# Designing a minibinder against an Aeromicrobium thioesterase

The site on this Aeromicrobium thioesterase poses a mixed chemical problem. It offers a β-strand whose backbone can take hydrogen bonds, but aromatic, aliphatic and charged side chains lie close together around it. A binder has to cover the greasy surfaces without leaving polar groups buried and unpaired.

All structures and binding effects here are computed, and none is measured.

Target sequence: MTDTPTIGQLDELGIIRRRIVPPEFEDLNGHVNVKHHYTLHMEGAEAAFTGELGLDEARAGRGEGTFSLTQHIRFSSEILIGHDVSVHWRVLDRSDKIIHGMTILADRTTGKVASTSEFIEAFVDLTTRRITPMPQDLARRLDELLDAHRRIPWELPLSEPLAARRRLSGMRRAPAG

Starting binder, 78 residues: MTIDADGNLTYDLTITRKNADGKDVIFKARLRANLKTLKVEIIHREPDDDYPREDGKDIFFLSIERLREELLRIKAKS

Predicted starting complex, target first:
Amino acid sequence: MTDTPTIGQLDELGIIRRRIVPPEFEDLNGHVNVKHHYTLHMEGAEAAFTGELGLDEARAGRGEGTFSLTQHIRFSSEILIGHDVSVHWRVLDRSDKIIHGMTILADRTTGKVASTSEFIEAFVDLTTRRITPMPQDLARRLDELLDAHRRIPWELPLSEPLAARRRLSGMRRAPAG
Amino acid sequence: MTIDADGNLTYDLTITRKNADGKDVIFKARLRANLKTLKVEIIHREPDDDYPREDGKDIFFLSIERLREELLRIKAKS
């Protein structure tokens, strides 16, 4: 028996996006739902980074950004036209330069996790194009999210390559605040 | 995780899907992205052939296009 979280458990993380899968979500007949999983995960991650982490246009205007280093997308269940779906996210760890997180696409109609996108993002100084330590206020916000997300008593499986990379690198650092 | 002297980063992708029997099937790729030239290329695959296609394209096509968009955003700010 697999221990996947319920929709109620996922809602404890908050809902970043929620929508009904529209009949014309894809414009190709017979198209595989993988494209829509990618789109929903990308939109969720952007919304989470902008809204919850505070990595907004003002910061981007000052040259603060991120760049993807690693991604593991796991597809568990198809989503169908007309289903009610939501995207959630969880901060898993961070270092002074790195954000390790996950977005979760839930199919609320079936009660299943449809897919997950586990990622590592590097903080980048956009003006120098270098990976650099993030500002202390951003690190503090990440630590707040991390603490909040760790209090939730259920877990999703991490991808083995990402989990091993965390263990070897000592990715987590002492909280900034 | 470093940018080399030529502006190259590696990006590791894993896609796990279910086969017809409900078992996990794992596809991996390593991409090399160049911040100076904006080129993205696959430098390693596992397995090295017989990838499933999504709309007639490599399973990693969407990830490659997303990475190119990230590079363009970085270039636009510098």

The binder's first strand pairs with target residues 69 to 75, while its helix lies across the target's Y38, M42 and F67. Replacements are always in the binder. Each variant is made from the baseline, meaning the best design so far, and is carried forward only where I say so.

## 1. D12S/D24Y/L71G

D12S/D24Y/L71G is predicted to give a far poorer binder than the baseline. On the first strand, S12 keeps the backbone hydrogen bonds to target L69 and Q71. On the second, Y24 trades a salt bridge with target R74 for a hydrogen bond and packing. G71 gives up the leucine's contact with target F67, and glycine also tends to destabilize helices, so it is a reasonable suspect.

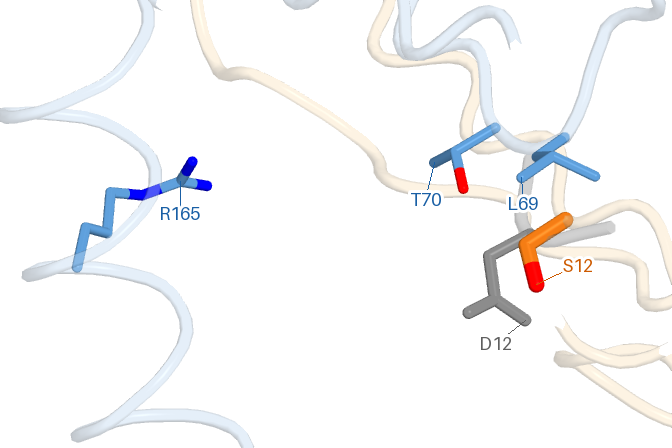
D12S near target L69 and T70, with the old side chain gray, the new one orange and the target's residues blue. Only one of the repeated predictions is pictured each time, with dashes for its possible hydrogen bonds; the text follows the consensus of the predictions, so the two can differ.

## 2. E54F/S63W/R66E

The predicted verdict on E54F/S63W/R66E is worsened binding. W63 improves on the serine's marginal contacts, packing against target Y38 and I73 and hydrogen bonding to Q71. However, loop residue F54 loses target V34, and helix residue E66 loses the arginine's packing on target M42 and salt bridge to E121. Putting an acid where the partner is acidic may outweigh the tryptophan's gains.

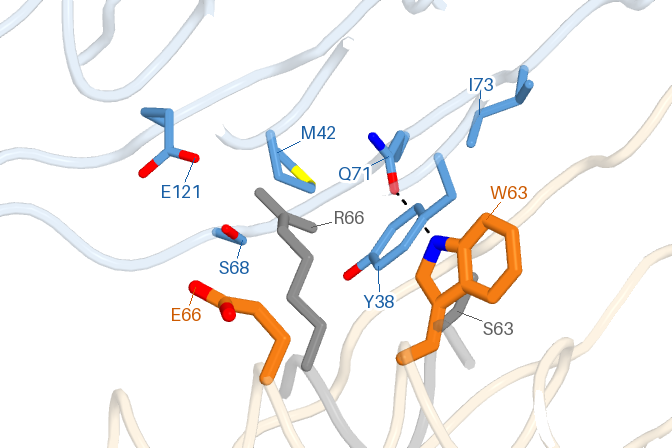
S63W and R66E with target Y38, M42, Q71, I73 and E121.

## 3. I15D/D24S

With I15D/D24S, binding is expected to drop sharply. Strand residue D15 still touches target F75 and adds a hydrogen bond to Y38, but a carboxylate is probably costly to bury among aromatic rings. S24 meanwhile drops the salt bridge to target R74.

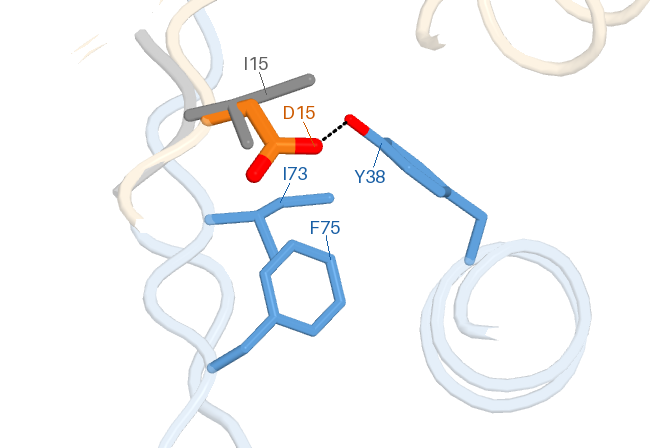
I15D beside target Y38, I73 and F75.

## 4. R66V/L67A/E70D

The predicted effect of R66V/L67A/E70D is weaker binding. All three shorten side chains on the helix. V66 packs on target Y38 instead of reaching M42 and E121, A67 leaves target F67, and D70 loses both F67 and the hydrogen bonds to target S68. This face of the helix seems to need reach.

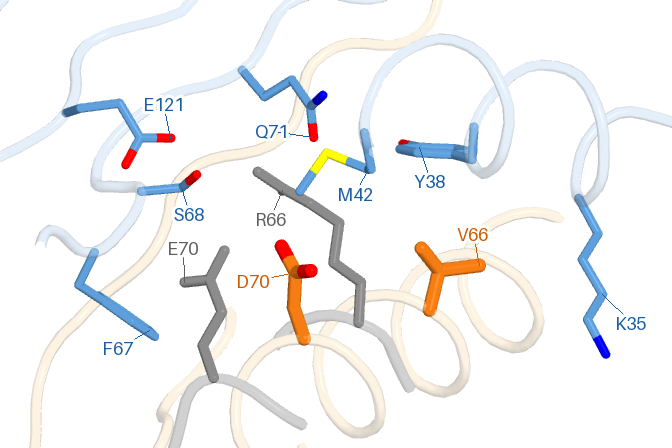
E70D and R66V with target Y38, M42, F67, S68 and E121.

## 5. D55H/K77F

D55H/K77F is expected to make a much poorer binder. In the baseline, loop residue D55 has no stable target contact, and K77, at the helix end, rests on target L126. The variant cannot be placed on the target with confidence, so contacts offer no explanation.

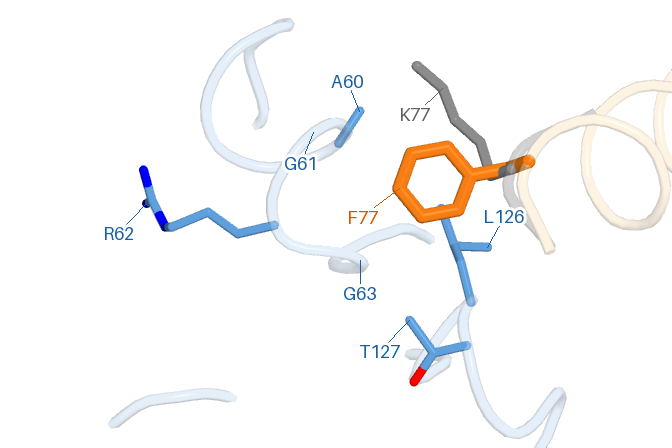
K77F with target A60 to G63, L126 and T127.

## 6. R17L/R66F/K77S

For R17L/R66F/K77S, the computed verdict is much worse binding. L17 and S77 retain the contacts with target F75 and L126, respectively. F66 packs on target Y38 and M42 but cannot form the arginine's salt bridge. The binder also shifts, and its R73 loses a hydrogen bond to the backbone of target T66. Nonpolar packing may be an inadequate substitute for these polar links.

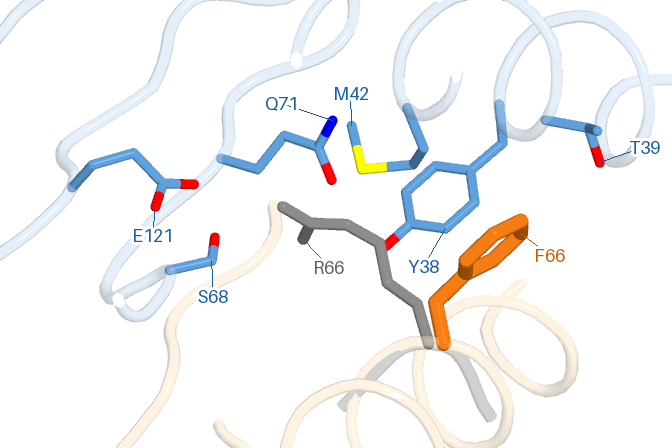
R66F among target Y38, M42, S68, Q71 and E121.

## 7. K18V/D55I/K77W

With K18V/D55I/K77W, binding is expected to increase, and this becomes the baseline. Where the lysine hardly touched, V18 extends the strand pairing to target F75 and packs on S76. I55 only grazes target V34. W77 keeps target L126, adds G63 and T127, and hydrogen bonds to the backbone of A60.

The binder shifts too, bringing its R17 into a salt bridge with target E78 and its I59 onto target V34. A longer strand pairing and a broad ring covering the target's loops are both plausible contributors.

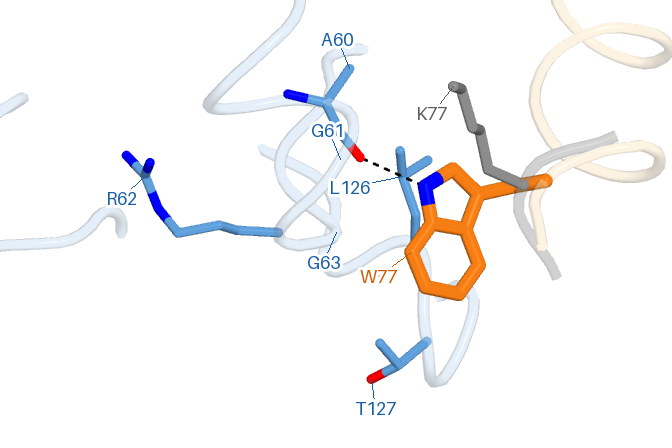
K77W against target A60 to G63, L126 and T127.

## 8. E70K/W77F

The modelled effect of E70K/W77F is that binding stays about the same, so the baseline stands. K70 exchanges hydrogen bonds to target S68 for ones to T66, and turns the like-charge approach to target E121 into a salt bridge. F77 loses the bond to target A60 but covers G61 to G63, L126 and T127. Gains and losses may cancel. Phenylalanine is tolerable here, so it may not by itself explain variant 5.

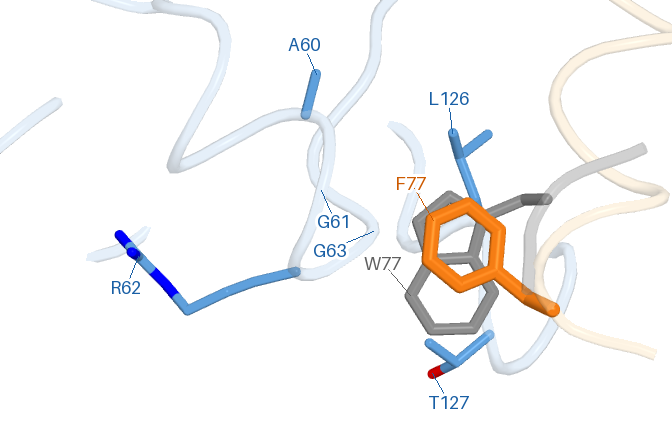
W77F against target A60 to G63, L126 and T127.

## 9. L9V/I59Q/R66E

L9V/I59Q/R66E is predicted to give a far weaker binder. V9 still meets target F67, but Q59 abandons the patch of target V34, K35, Y38 and F75 that the isoleucine covers from the helix. In this baseline, R66 hydrogen bonds to target Y38, S68 and Q71 and packs on M42, whereas E66 only packs on Y38. The binder shifts, plausibly because two helix anchors go at once.

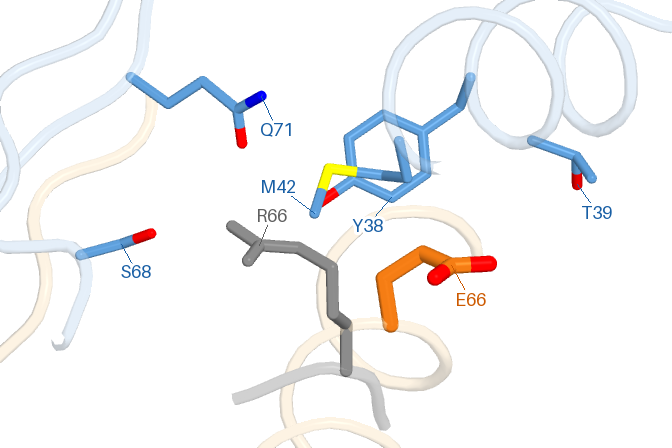
R66E with target Y38, M42, S68 and Q71.

## 10. S63V/L67Q/L71N

The prediction for S63V/L67Q/L71N is worsened binding. V63 gains packing on target Y38, but Q67 and N71 both lose the leucines' contacts with target F67. Polar amides are presumably poor partners for that phenyl ring.

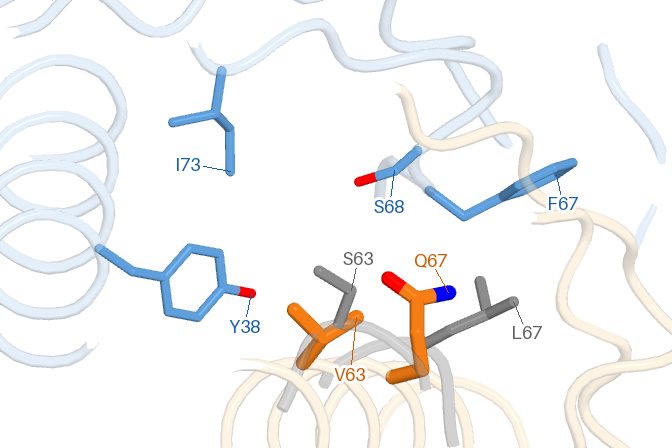
L67Q and S63V near target Y38, F67, S68 and I73.

## 11. I3V/I74F

With I3V/I74F, binding is expected to rise, and both replacements join the baseline. V3, in the N-terminal loop, loosens its contact with target I131, which binder L9 picks up. On the helix, F74 keeps target F67, L126 and R129 and also reaches V124. The larger ring probably fills this hydrophobic recess better, although it is not tested alone.

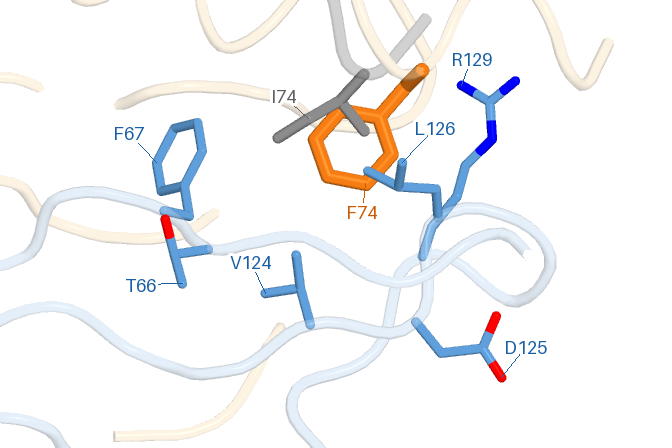
I74F among target F67, V124, L126 and R129.

## 12. T2A/T14I/E70D

The computed effect of T2A/T14I/E70D is much weaker binding. Position 2 only brushes target I131 either way, and strand residue I14 preserves the backbone bonds to target Q71 and I73 and the packing on H72. D70 still touches target F67 but loses the hydrogen bonds to S68. As in variant 4, aspartate looks too short, though I14 could share the blame.

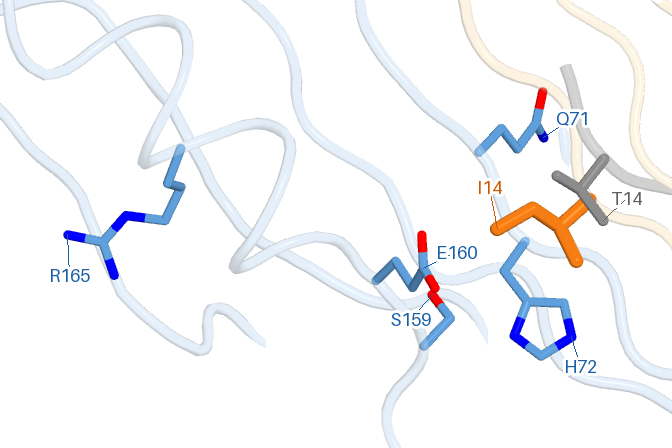
T14I beside target Q71 and H72.

## 13. M1D/T2A

M1D/T2A is predicted to bind on par with the baseline, which is kept. D1 largely gives up the methionine's packing on target L69, and A2 remains peripheral. The N-terminal tip seems to matter little, which also makes T2A an unlikely cause of the previous loss.

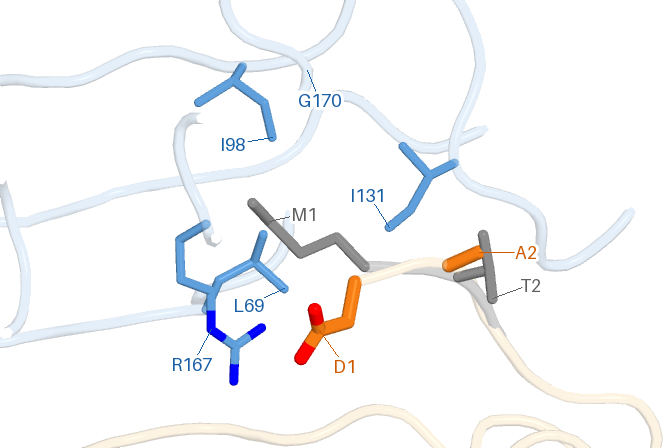
M1D and T2A near target L69, I131 and R167.

## 14. L13A/L35K

The computed verdict on L13A/L35K is far worse binding. Strand residue A13 loses most of the leucine's contact with target Q71. Loop residue K35 loses both packing and a backbone hydrogen bond with target R129, whose positive charge may repel it. Binder L9 also comes off target L69 and I131, suggesting a wider disturbance.

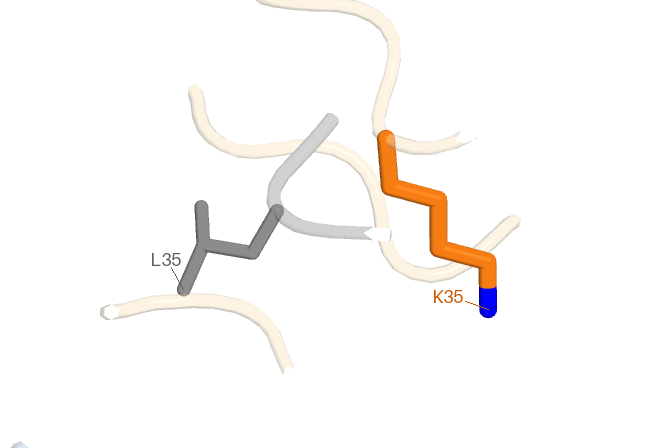
L35K with the old binder laid onto the new pose and no target residue close enough to draw.

## 15. I55F/D58Y/I59R

With I55F/D58Y/I59R, binding is expected to fall steeply. F55 makes no lasting contact, while Y58, previously marginal, packs on target V34 and F75. R59 loses the isoleucine's whole patch, and binder L62 loses its packing on target K35. Together with variant 9, this suggests position 59 needs a nonpolar side chain.

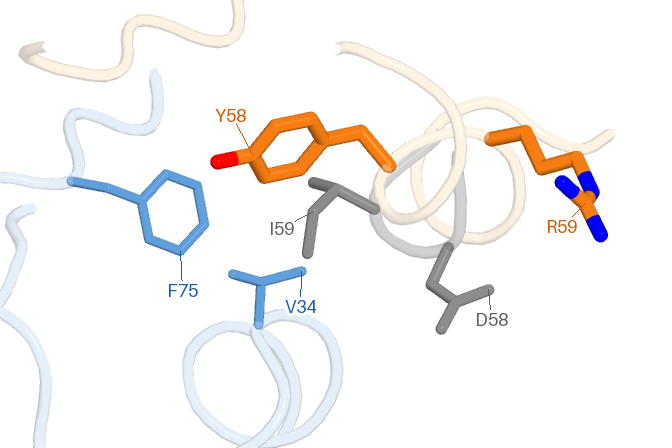
I59R and D58Y near target V34 and F75, with the old binder laid onto the new pose.

## 16. T16Y/L62W

The predicted effect of T16Y/L62W is that binding gets much weaker. Y16 keeps the strand pairing but loses the threonine's hydrogen bond to target H72. W62 still packs on target K35 and Y38, without the backbone bond to Y38. Binder R17 and V18 also lose packing on target F75 and S76, so the added bulk may be prying this end loose.

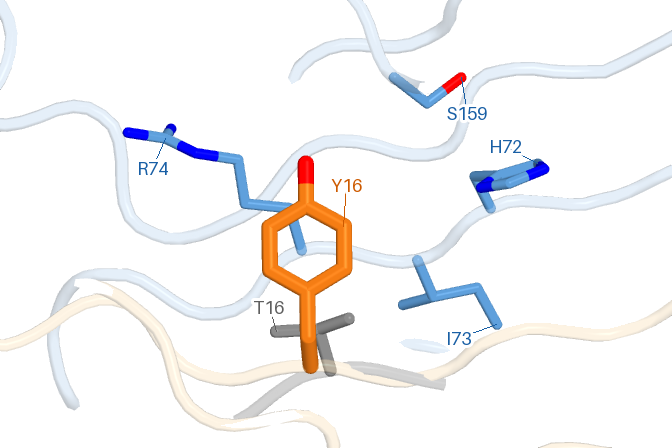
T16Y with target H72, I73 and R74.

## What this target wants

The best design is variant 11, which carries I3V/K18V/D55I/I74F/K77W. It has a confidently modelled interface and is predicted to bind far better than the start.

Final sequence: MTVDADGNLTYDLTITRVNADGKDVIFKARLRANLKTLKVEIIHREPDDDYPREIGKDIFFLSIERLREELLRFKAWS

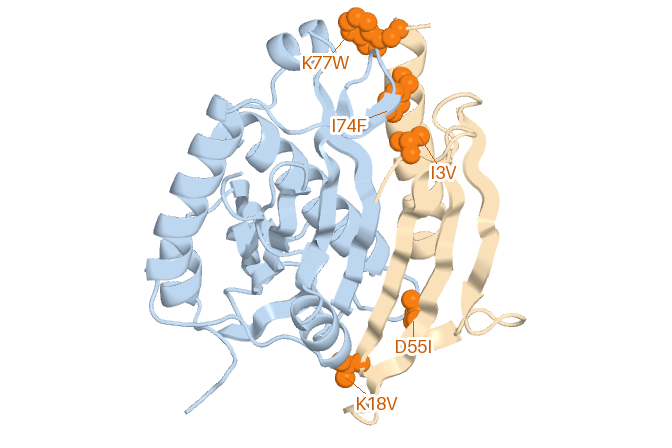
The final complex, with the target pale blue, the binder pale orange and the side chains that differ from the start as orange spheres.

Because replacements come in groups, individual preferences are inferences. The predictions favor continuous backbone pairing from binder positions 12 to 18 along target L69 to F75. They favor nonpolar side chains at binder 13 and 15, threonine at 16 for target H72, and aspartate at 24 for target R74.

On the binder's helix, they favor aliphatic I59 and L62 against the target's K35 and Y38, and leucines at 67 and 71 against target F67. Aromatic rings suit binder 74, near target V124 and L126, and binder 77, over the neighbouring loops. Long polar side chains suit the middle of the helix, with arginine at 66 and glutamate, or possibly lysine, at 70. Binder L35 adds a contact with target R129, while the first two residues look flexible in their requirements.

The predictions argue against polar or charged groups at the binder's hydrophobic anchors, replacing R66, shortening position 70, and adding bulk at 16 and 62 together.